# Mutations in a minibinder against a Megamonas YubB ferredoxin-like domain

An arginine in a surface loop, directly beside a second arginine, distinguished the binding site on this YubB ferredoxin-like domain-containing protein from Megamonas. All structures were modelled, and every effect on binding was computed from them rather than measured.

Target sequence: MPNWCCGILKIRGIKQDVINFLTNGLIAVDYIGNDVKESRFYVDEYGDINYIPSKNLSHFWIEGTRRGFVYPDNYICNYYNEEKDEVIVCLDAKFAWTIYTEQLLKISKKYNIDLKIYAFERGMEFNLDIEVSKGKVIKSEVVKFDNYMWDCIDPLSGG

Starting binder, 74 residues: GFTLIRVIRGELNYSFYFENEKGRIFVAVASRGMSLQSIYMYLLDFIDELADEYEEDVDDAVYRAISKAVRDLQ

The two are predicted to dock like this:
């Protein structure tokens, strides 16, 4: 089992661009990584972003990442700003061992979206603070602690 | 990157052969008594550790090949 970097992946952009990422860049997979073709993200009749569940669904792989996964059944929310035609989607995410900022940057460029995550890696007691926007790295930091259990704001979140 | 080039089904073990870009061969051995999910996770960890050690990228194709190979064990 890897040490997991766990956090909320925040996805921001023009509504159609974010929808394009959710429907094309997130691949539904089972417990051994094979596609679950009946599951996908979609926009429902009310304009809300949702996903189709399946008994075979383990998670969605974030295509282009080294074992980056999202879990919409654990957490999903979205916010829409009509004035800017901008949406923010938040998904529960786990990345094995670490998060490679360059992989997120490539996704940001491909879909013209912003990606942000603050992740907890409890096993090695560090956090990651990463933001990519408009094809640029805004922040990519390893946050280290003298005493993780005392100094980290949520030391049991990762794992 | 890495390519899964061979899977051998022994009496007690499965052996998974991977080749990197320089032609070097790596073998992961899993017990036939392991669950498919455990074998899958082990092989992903095996590739991740090799990629870090040899400073190579991991292509999505090798993960997909592992998933298919593990499915085919049943």
């Amino acid at each position: 089992m890897p040490n997991w970097c766990c956090g909320i992946l925040k996805i921001r952009g023009i509504k159609q661009d974010v929808i394009n990422f959710l429907t094309n860049g997130l691949i539904a997979v089972d417990y051994i990584g094979n596609d679950v073709k009946e599951s996908r993200f979609y926009v429902d009749e009310y304009g809300d972003i949702n996903y189709i569940p399946s008994k075979n669904l383990s998670h969605f792989w974030i295509e282009g990442t080294r074992r980056g996964f999202v879990y919409p059944d654990n957490y999903i929310c979205n916010y829409y700003n009509e004035e800017k035609d901008e949406v923010i989607v938040c998904l529960d995410a786990k990345f094995a061992w670490t998060i490679y900022t360059e992989q997120l940057l490539k996704i940001s460029k491909k879909y013209n979206i912003d990606l942000k995550i603050y992740a907890f890696e409890r096993g090695m007691e560090f956090n990651l603070d990463i933001e990519v926007s408009k094809g640029k790295v805004i922040k990519s930091e390893v946050v280290k602690f003298d005493n993780y259990m005392w100094d980290c704001i949520d030391p049991l979140s990762g794992g | 990157g890495f390519t899964l080039i061979r899977v051998i089904r022994g009496e007690l073990n499965y052996s998974f052969y991977f080749e990197n870009e320089k032609g070097r061969i790596f073998v992961a051995v899993a017990s036939r008594g392991m669950s498919l999910q455990s074998i899958y996770m082990y092989l992903l960890d095996f590739i991740d550790e090799l990629a870090d050690e040899y400073e190579e990228d991991v292509d999505d194709a090798v993960y997909r090949a592992i998933s298919k190979a593990v499915r085919d064990l049943q």

The binder's first helix presented acidic side chains to target Arg66 and Arg67. Its second helix lay along target Trp61 and the loop from Ile32 to Asp35. Each trial mutated the reference, meaning the best design so far, and was compared with it.

## Trial 1: Y40I and D48M

In the first helix, binder Tyr40 packed against target Tyr31, Ile32 and Gly33, while Asp48 formed salt bridges with Arg66 and Arg67 and hydrogen-bonded to Trp97. With both mutations, the binder was predicted to bind far less readily. It could not be placed reliably, and the loss of the ring, the charge or both may have been responsible.

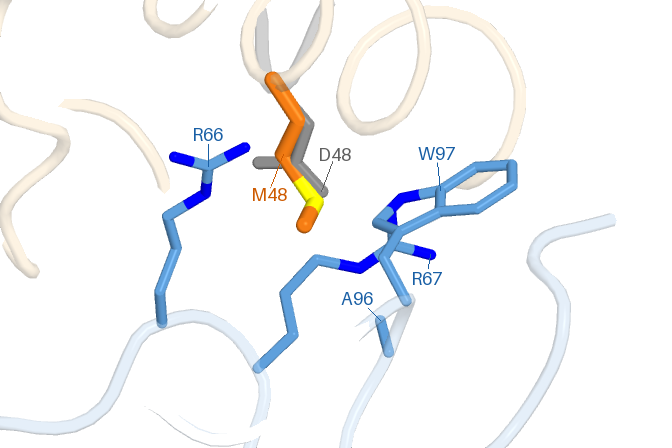
D48M, overlaid on the earlier pose near target Arg66, Arg67 and Trp97, with the old side chain gray, the new one orange and target residues blue. Dashes in these pictures mark polar contacts in a single prediction; the text follows the consensus of the predictions, so the two can differ.

## Trial 2: Y40Q and R71K

Binder Tyr40 was replaced again, together with Arg71, which rested on target Asn34. The pair was expected to weaken binding greatly. No dependable pose emerged. Both trials so far had removed Tyr40, which suggested a role for its ring without isolating it.

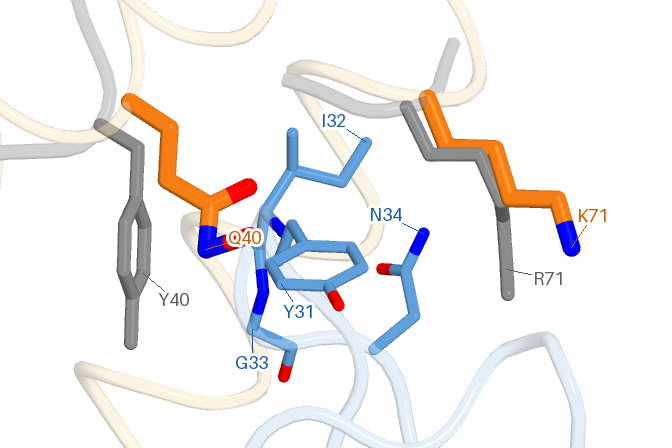
Y40Q and R71K beside target Tyr31, Ile32, Gly33 and Asn34.

## Trial 3: R64E

Binder Arg64, in the second helix, formed a salt bridge with target Asp35. In the model, R64E weakened binding. The pose became uncertain, plausibly because charge reversal turned attraction into repulsion.

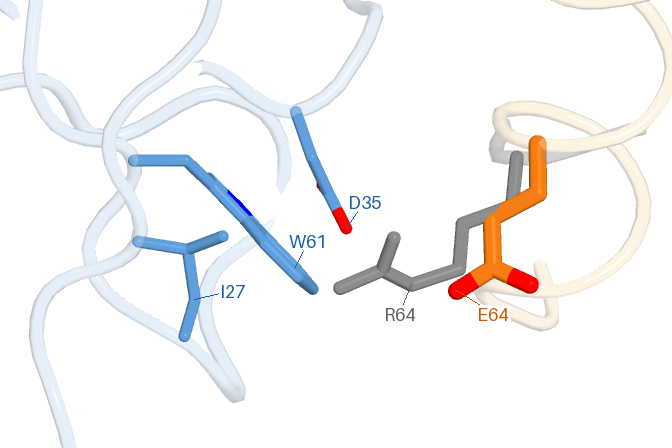
R64E near target Ile27, Asp35 and Trp61.

## Trial 4: M41D and D57E

Binder Met41 grazed target Met1, Trp4 and Arg67, while Asp57, in a loop, had no consistent partner. The double mutant was predicted to bind more readily and became the reference. Asp41 only brushed Met1 and Arg67, Glu57 remained unengaged, and binder Asp48, Val58 and Tyr63 lost contacts with Arg66. These contacts did not explain the gain, although added negative charge near Arg67 may have helped.

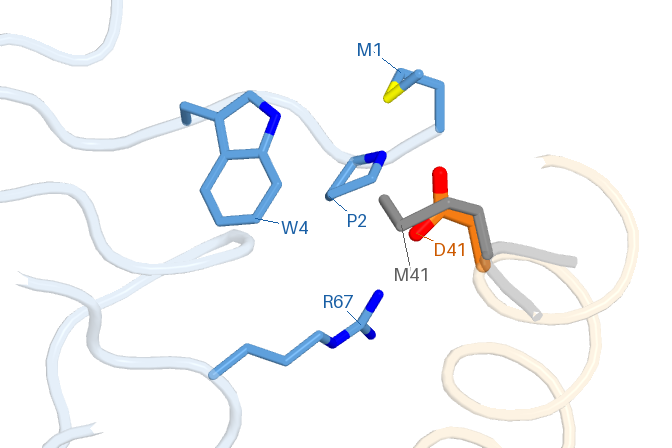
M41D near target Met1, Trp4 and Arg67.

## Trial 5: D60M

Binder Asp60, in the second helix, lay close to the like-charged target Glu63. D60M was expected to strengthen binding and was carried forward. Met60 packed against target Ile27 and Trp61, and binder Asp45 gained packing on Trp97. Methionine probably both relieved repulsion and covered a hydrophobic patch.

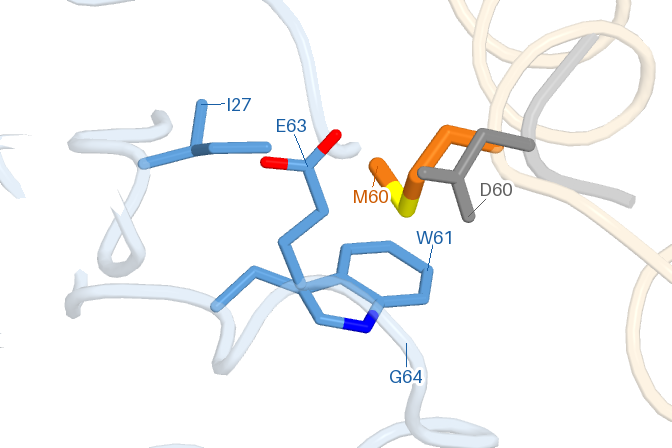
D60M beside target Ile27, Trp61 and Glu63.

## Trial 6: R64Y

In this reference, binder Arg64 touched target Ile27 as well as pairing with Asp35. Tyrosine here weakened the computed binding. It only skimmed Ile27 and Glu63, and a new hydrogen bond from binder Asp52 to target Tyr100 apparently did not offset the lost salt bridge.

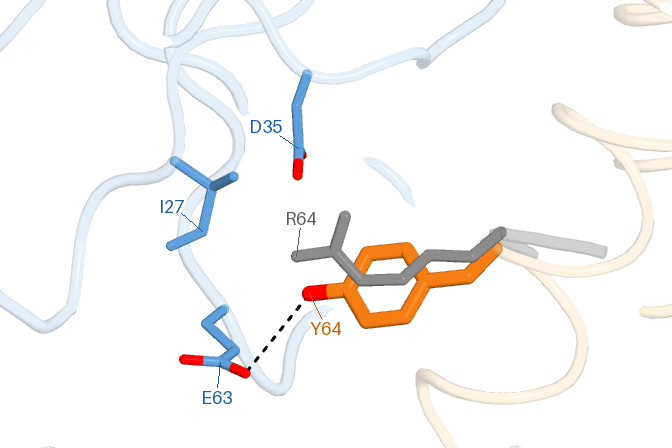
R64Y near target Ile27, Asp35 and Glu63.

## Trial 7: S67P

Binder Ser67, in the second helix, lay against target Gly33 and Asn34 and hydrogen-bonded to the backbone of Ile32 and Gly33. With proline, the binder was predicted to bind less readily. The packing survived and contacts shifted elsewhere, but those hydrogen bonds disappeared. The missing hydroxyl was a likely cause, and proline may also have strained the helix.

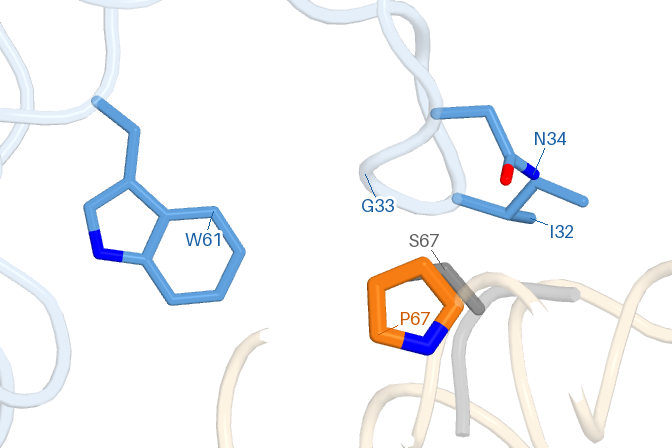
S67P against target Ile32, Gly33 and Asn34.

## Trial 8: D45W

Binder Asp45, in the first helix, paired with target Arg67 and both hydrogen-bonded to and packed against Trp97. D45W was expected to weaken binding. Tryptophan kept only the packing, and binder Asp48 also lost its salt bridge to Arg67. Ring contact seemed a poor substitute for this charged network.

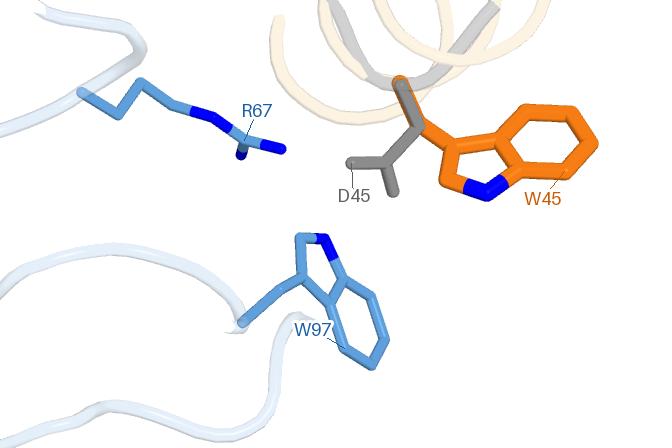
D45W beside target Arg67 and Trp97.

## Trial 9: S67F

Phenylalanine replaced binder Ser67, whose hydroxyl met the backbone of the target loop. In the model, this weakened binding severely. No reliable pose remained. Like proline, phenylalanine lacked the hydroxyl, and its bulk probably could not fit so close to target Gly33.

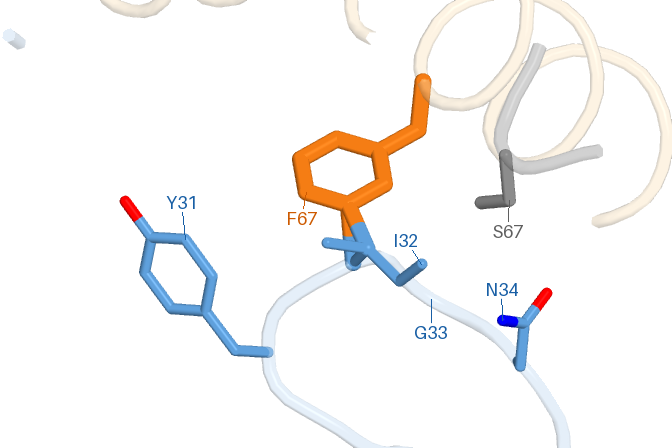
S67F near target Tyr31, Ile32, Gly33 and Asn34.

## Trial 10: L44F and V70A

Binder Leu44, in the first helix, packed against target Trp61 and Arg67, and Val70, in the second, against Ile32. The double mutant was predicted to bind far less readily. Phe44 kept the same partners, Ala70 scarcely reached Ile32, and binder Arg71 lost its hydrogen bond to Asn34. Crowding at one position or lost packing at the other could have contributed.

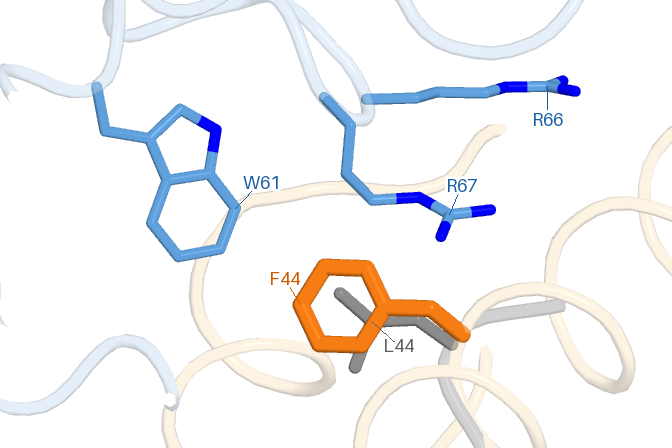
L44F beside target Trp61, Arg66 and Arg67.

## Trial 11: D45Y

Tyrosine replaced binder Asp45, the partner of target Arg67 and Trp97. D45Y was expected to weaken binding. As with tryptophan, only the packing on Trp97 persisted, and binder Asp48 again lost its bridge to Arg67. Both results pointed to a need for the carboxylate.

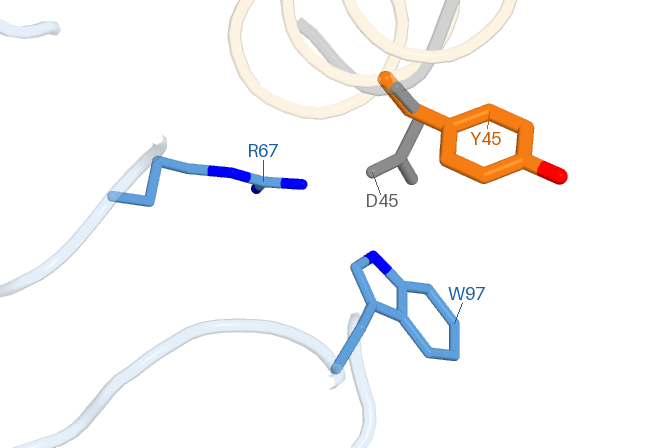
D45Y beside target Arg67 and Trp97.

## Trial 12: Q37Y and R71I

Binder Gln37, in the first helix, rested on target Tyr31, while Arg71 touched and hydrogen-bonded to Asn34. Together, the mutations left computed binding about the same and were not kept. Tyr37 packed against Met1, Tyr31 and Ile32, Ile71 shifted to Ile32, and binder Asp41 gained a hydrogen bond to the Met1 backbone. These gains may have balanced the loss at Asn34.

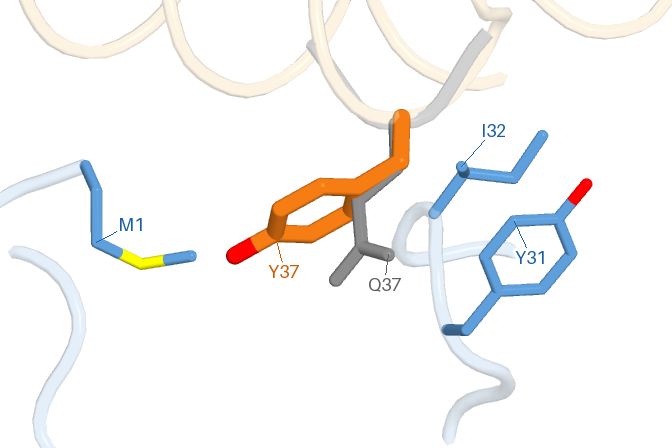
Q37Y near target Met1, Tyr31 and Ile32.

## Trial 13: R64W

Tryptophan replaced binder Arg64, which contacted target Ile27 and Asp35. The binder was predicted to bind about as before, and the reference stood. The new ring packed against target Val29 and Trp61. Unlike tyrosine, it apparently found enough hydrophobic surface to compensate for the salt bridge.

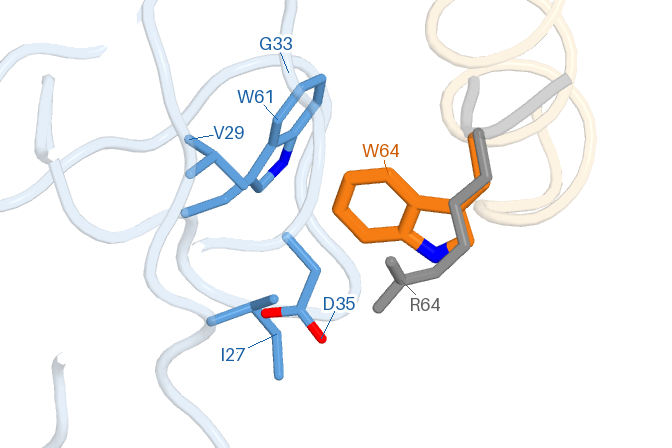
R64W near target Val29, Asp35 and Trp61.

## Trial 14: V58Y and Y63S

Binder Val58, in a loop, grazed target Arg66, and Tyr63, in the second helix, packed against Trp61. The pair was expected to weaken binding. Tyr58 settled against Arg66 and Ser63 still touched Trp61, but binder Asp45 lost its packing on Trp97, and Ser67 its backbone hydrogen bond to Asn34. Removing the Tyr63 ring may have loosened the interface, although neither mutation was tested alone.

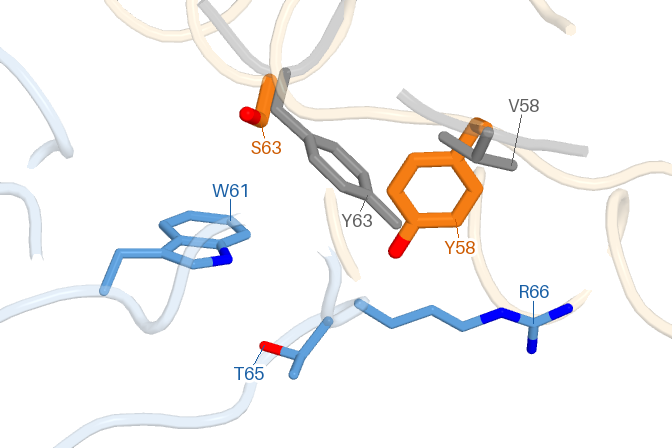
V58Y and Y63S near target Trp61, Thr65 and Arg66.

## Trial 15: Q37L

Leucine replaced binder Gln37, which lay against target Tyr31. In the model, Q37L strengthened binding, and the variant became the reference. Leu37 had the same partner, so no new contact explained the gain. A compact nonpolar side chain may simply have suited the aromatic ring better.

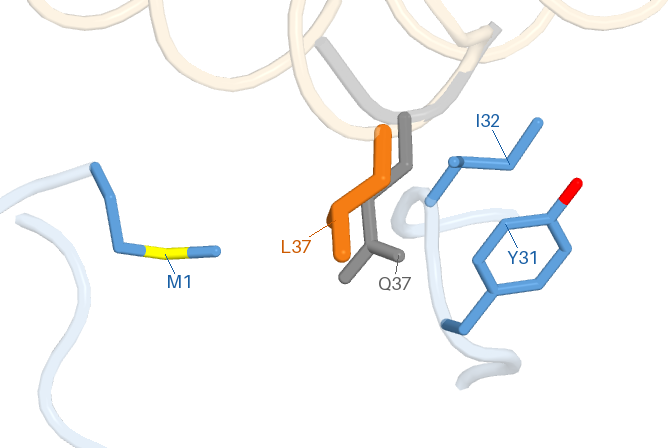
Q37L near target Met1, Tyr31 and Ile32.

## Trial 16: R71Q

Binder Arg71 packed against and hydrogen-bonded to target Asn34. With glutamine, the binder was predicted to bind much as before, and the mutation was not kept. Gln71 preserved the hydrogen bond and packed against Ile32, suggesting that positive charge was dispensable here.

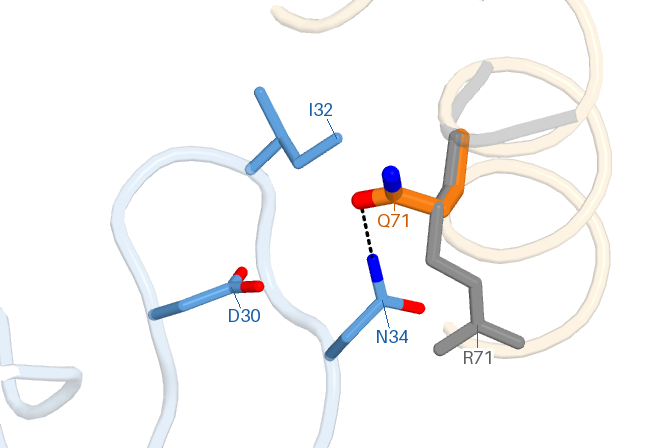
R71Q near target Asp30, Ile32 and Asn34.

## Trial 17: D52E

Binder Asp52, in the first helix, formed a salt bridge with target Arg66. D52E was expected to weaken binding. Glutamate kept the bridge, but binder Asp48 lost its backbone hydrogen bond to Arg66, which had returned in this reference. The longer side chain may have displaced the arginine.

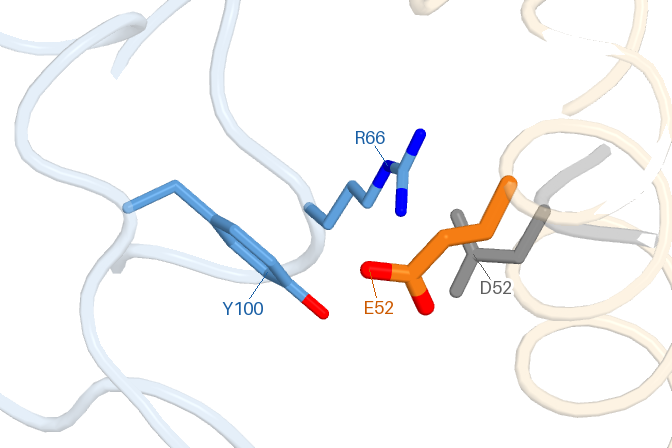
D52E near target Arg66 and Tyr100.

## Trial 18: D41E and R64H

Binder Asp41 by now formed a salt bridge with target Arg67, and Arg64 still paired with Asp35. Together, the mutations weakened computed binding. Glu41 only brushed Met1, Pro2 and Arg67, and His64 had no stable partner. Both salt bridges were gone, and either loss could have mattered.

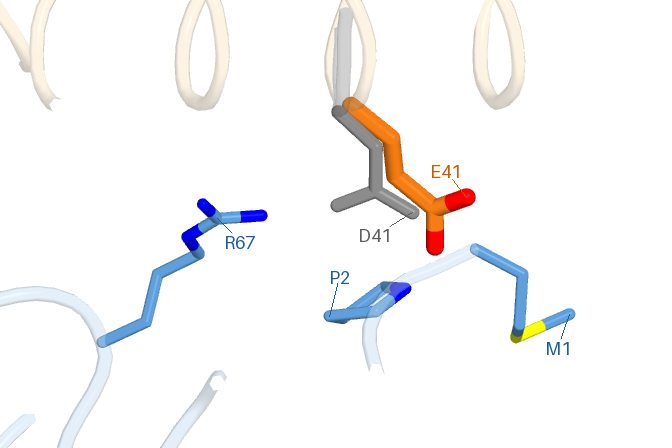
D41E near target Met1, Pro2 and Arg67.

## Final design

The best design carried Q37L, M41D, D57E and D60M. It was predicted to bind far better than the starting binder, with a confidently modelled interface.

Final sequence: GFTLIRVIRGELNYSFYFENEKGRIFVAVASRGMSLLSIYDYLLDFIDELADEYEEEVDMAVYRAISKAVRDLQ

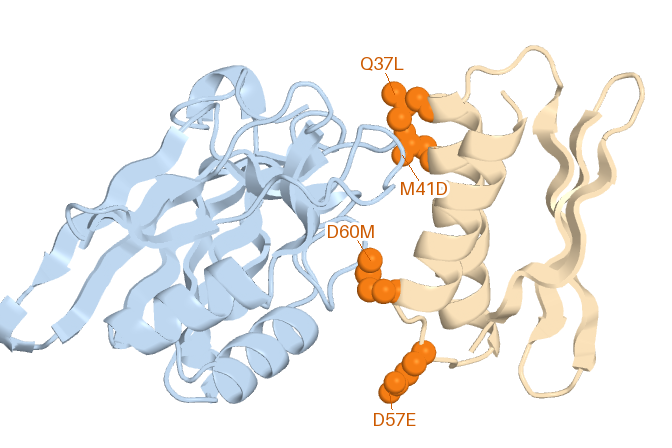
The final complex, with the target pale blue, the binder pale orange and the side chains that differ from the start as orange spheres.

## What the predictions favored

Opposite target Arg66 and Arg67, the predictions favored aspartates at binder positions 41, 45, 48 and 52. The evidence was most direct at 45 and 52, where aromatic rings and the longer glutamate, respectively, fared worse. Hydrophobic target surfaces favored nonpolar partners: leucine at 37 against Tyr31, and methionine at 60 against Ile27 and Trp61, in place of an acid near Glu63.

Along the target loop, binder position 67 favored a small serine that could hydrogen-bond to the backbone, with proline and phenylalanine to be avoided. Position 64 suited arginine paired with Asp35 and tolerated tryptophan, but not glutamate or tyrosine. Position 71 accepted glutamine as well as arginine. Binder Tyr40, Leu44, Tyr63 and Val70 appeared worth keeping, although they, like Asp48, were changed only in double mutants.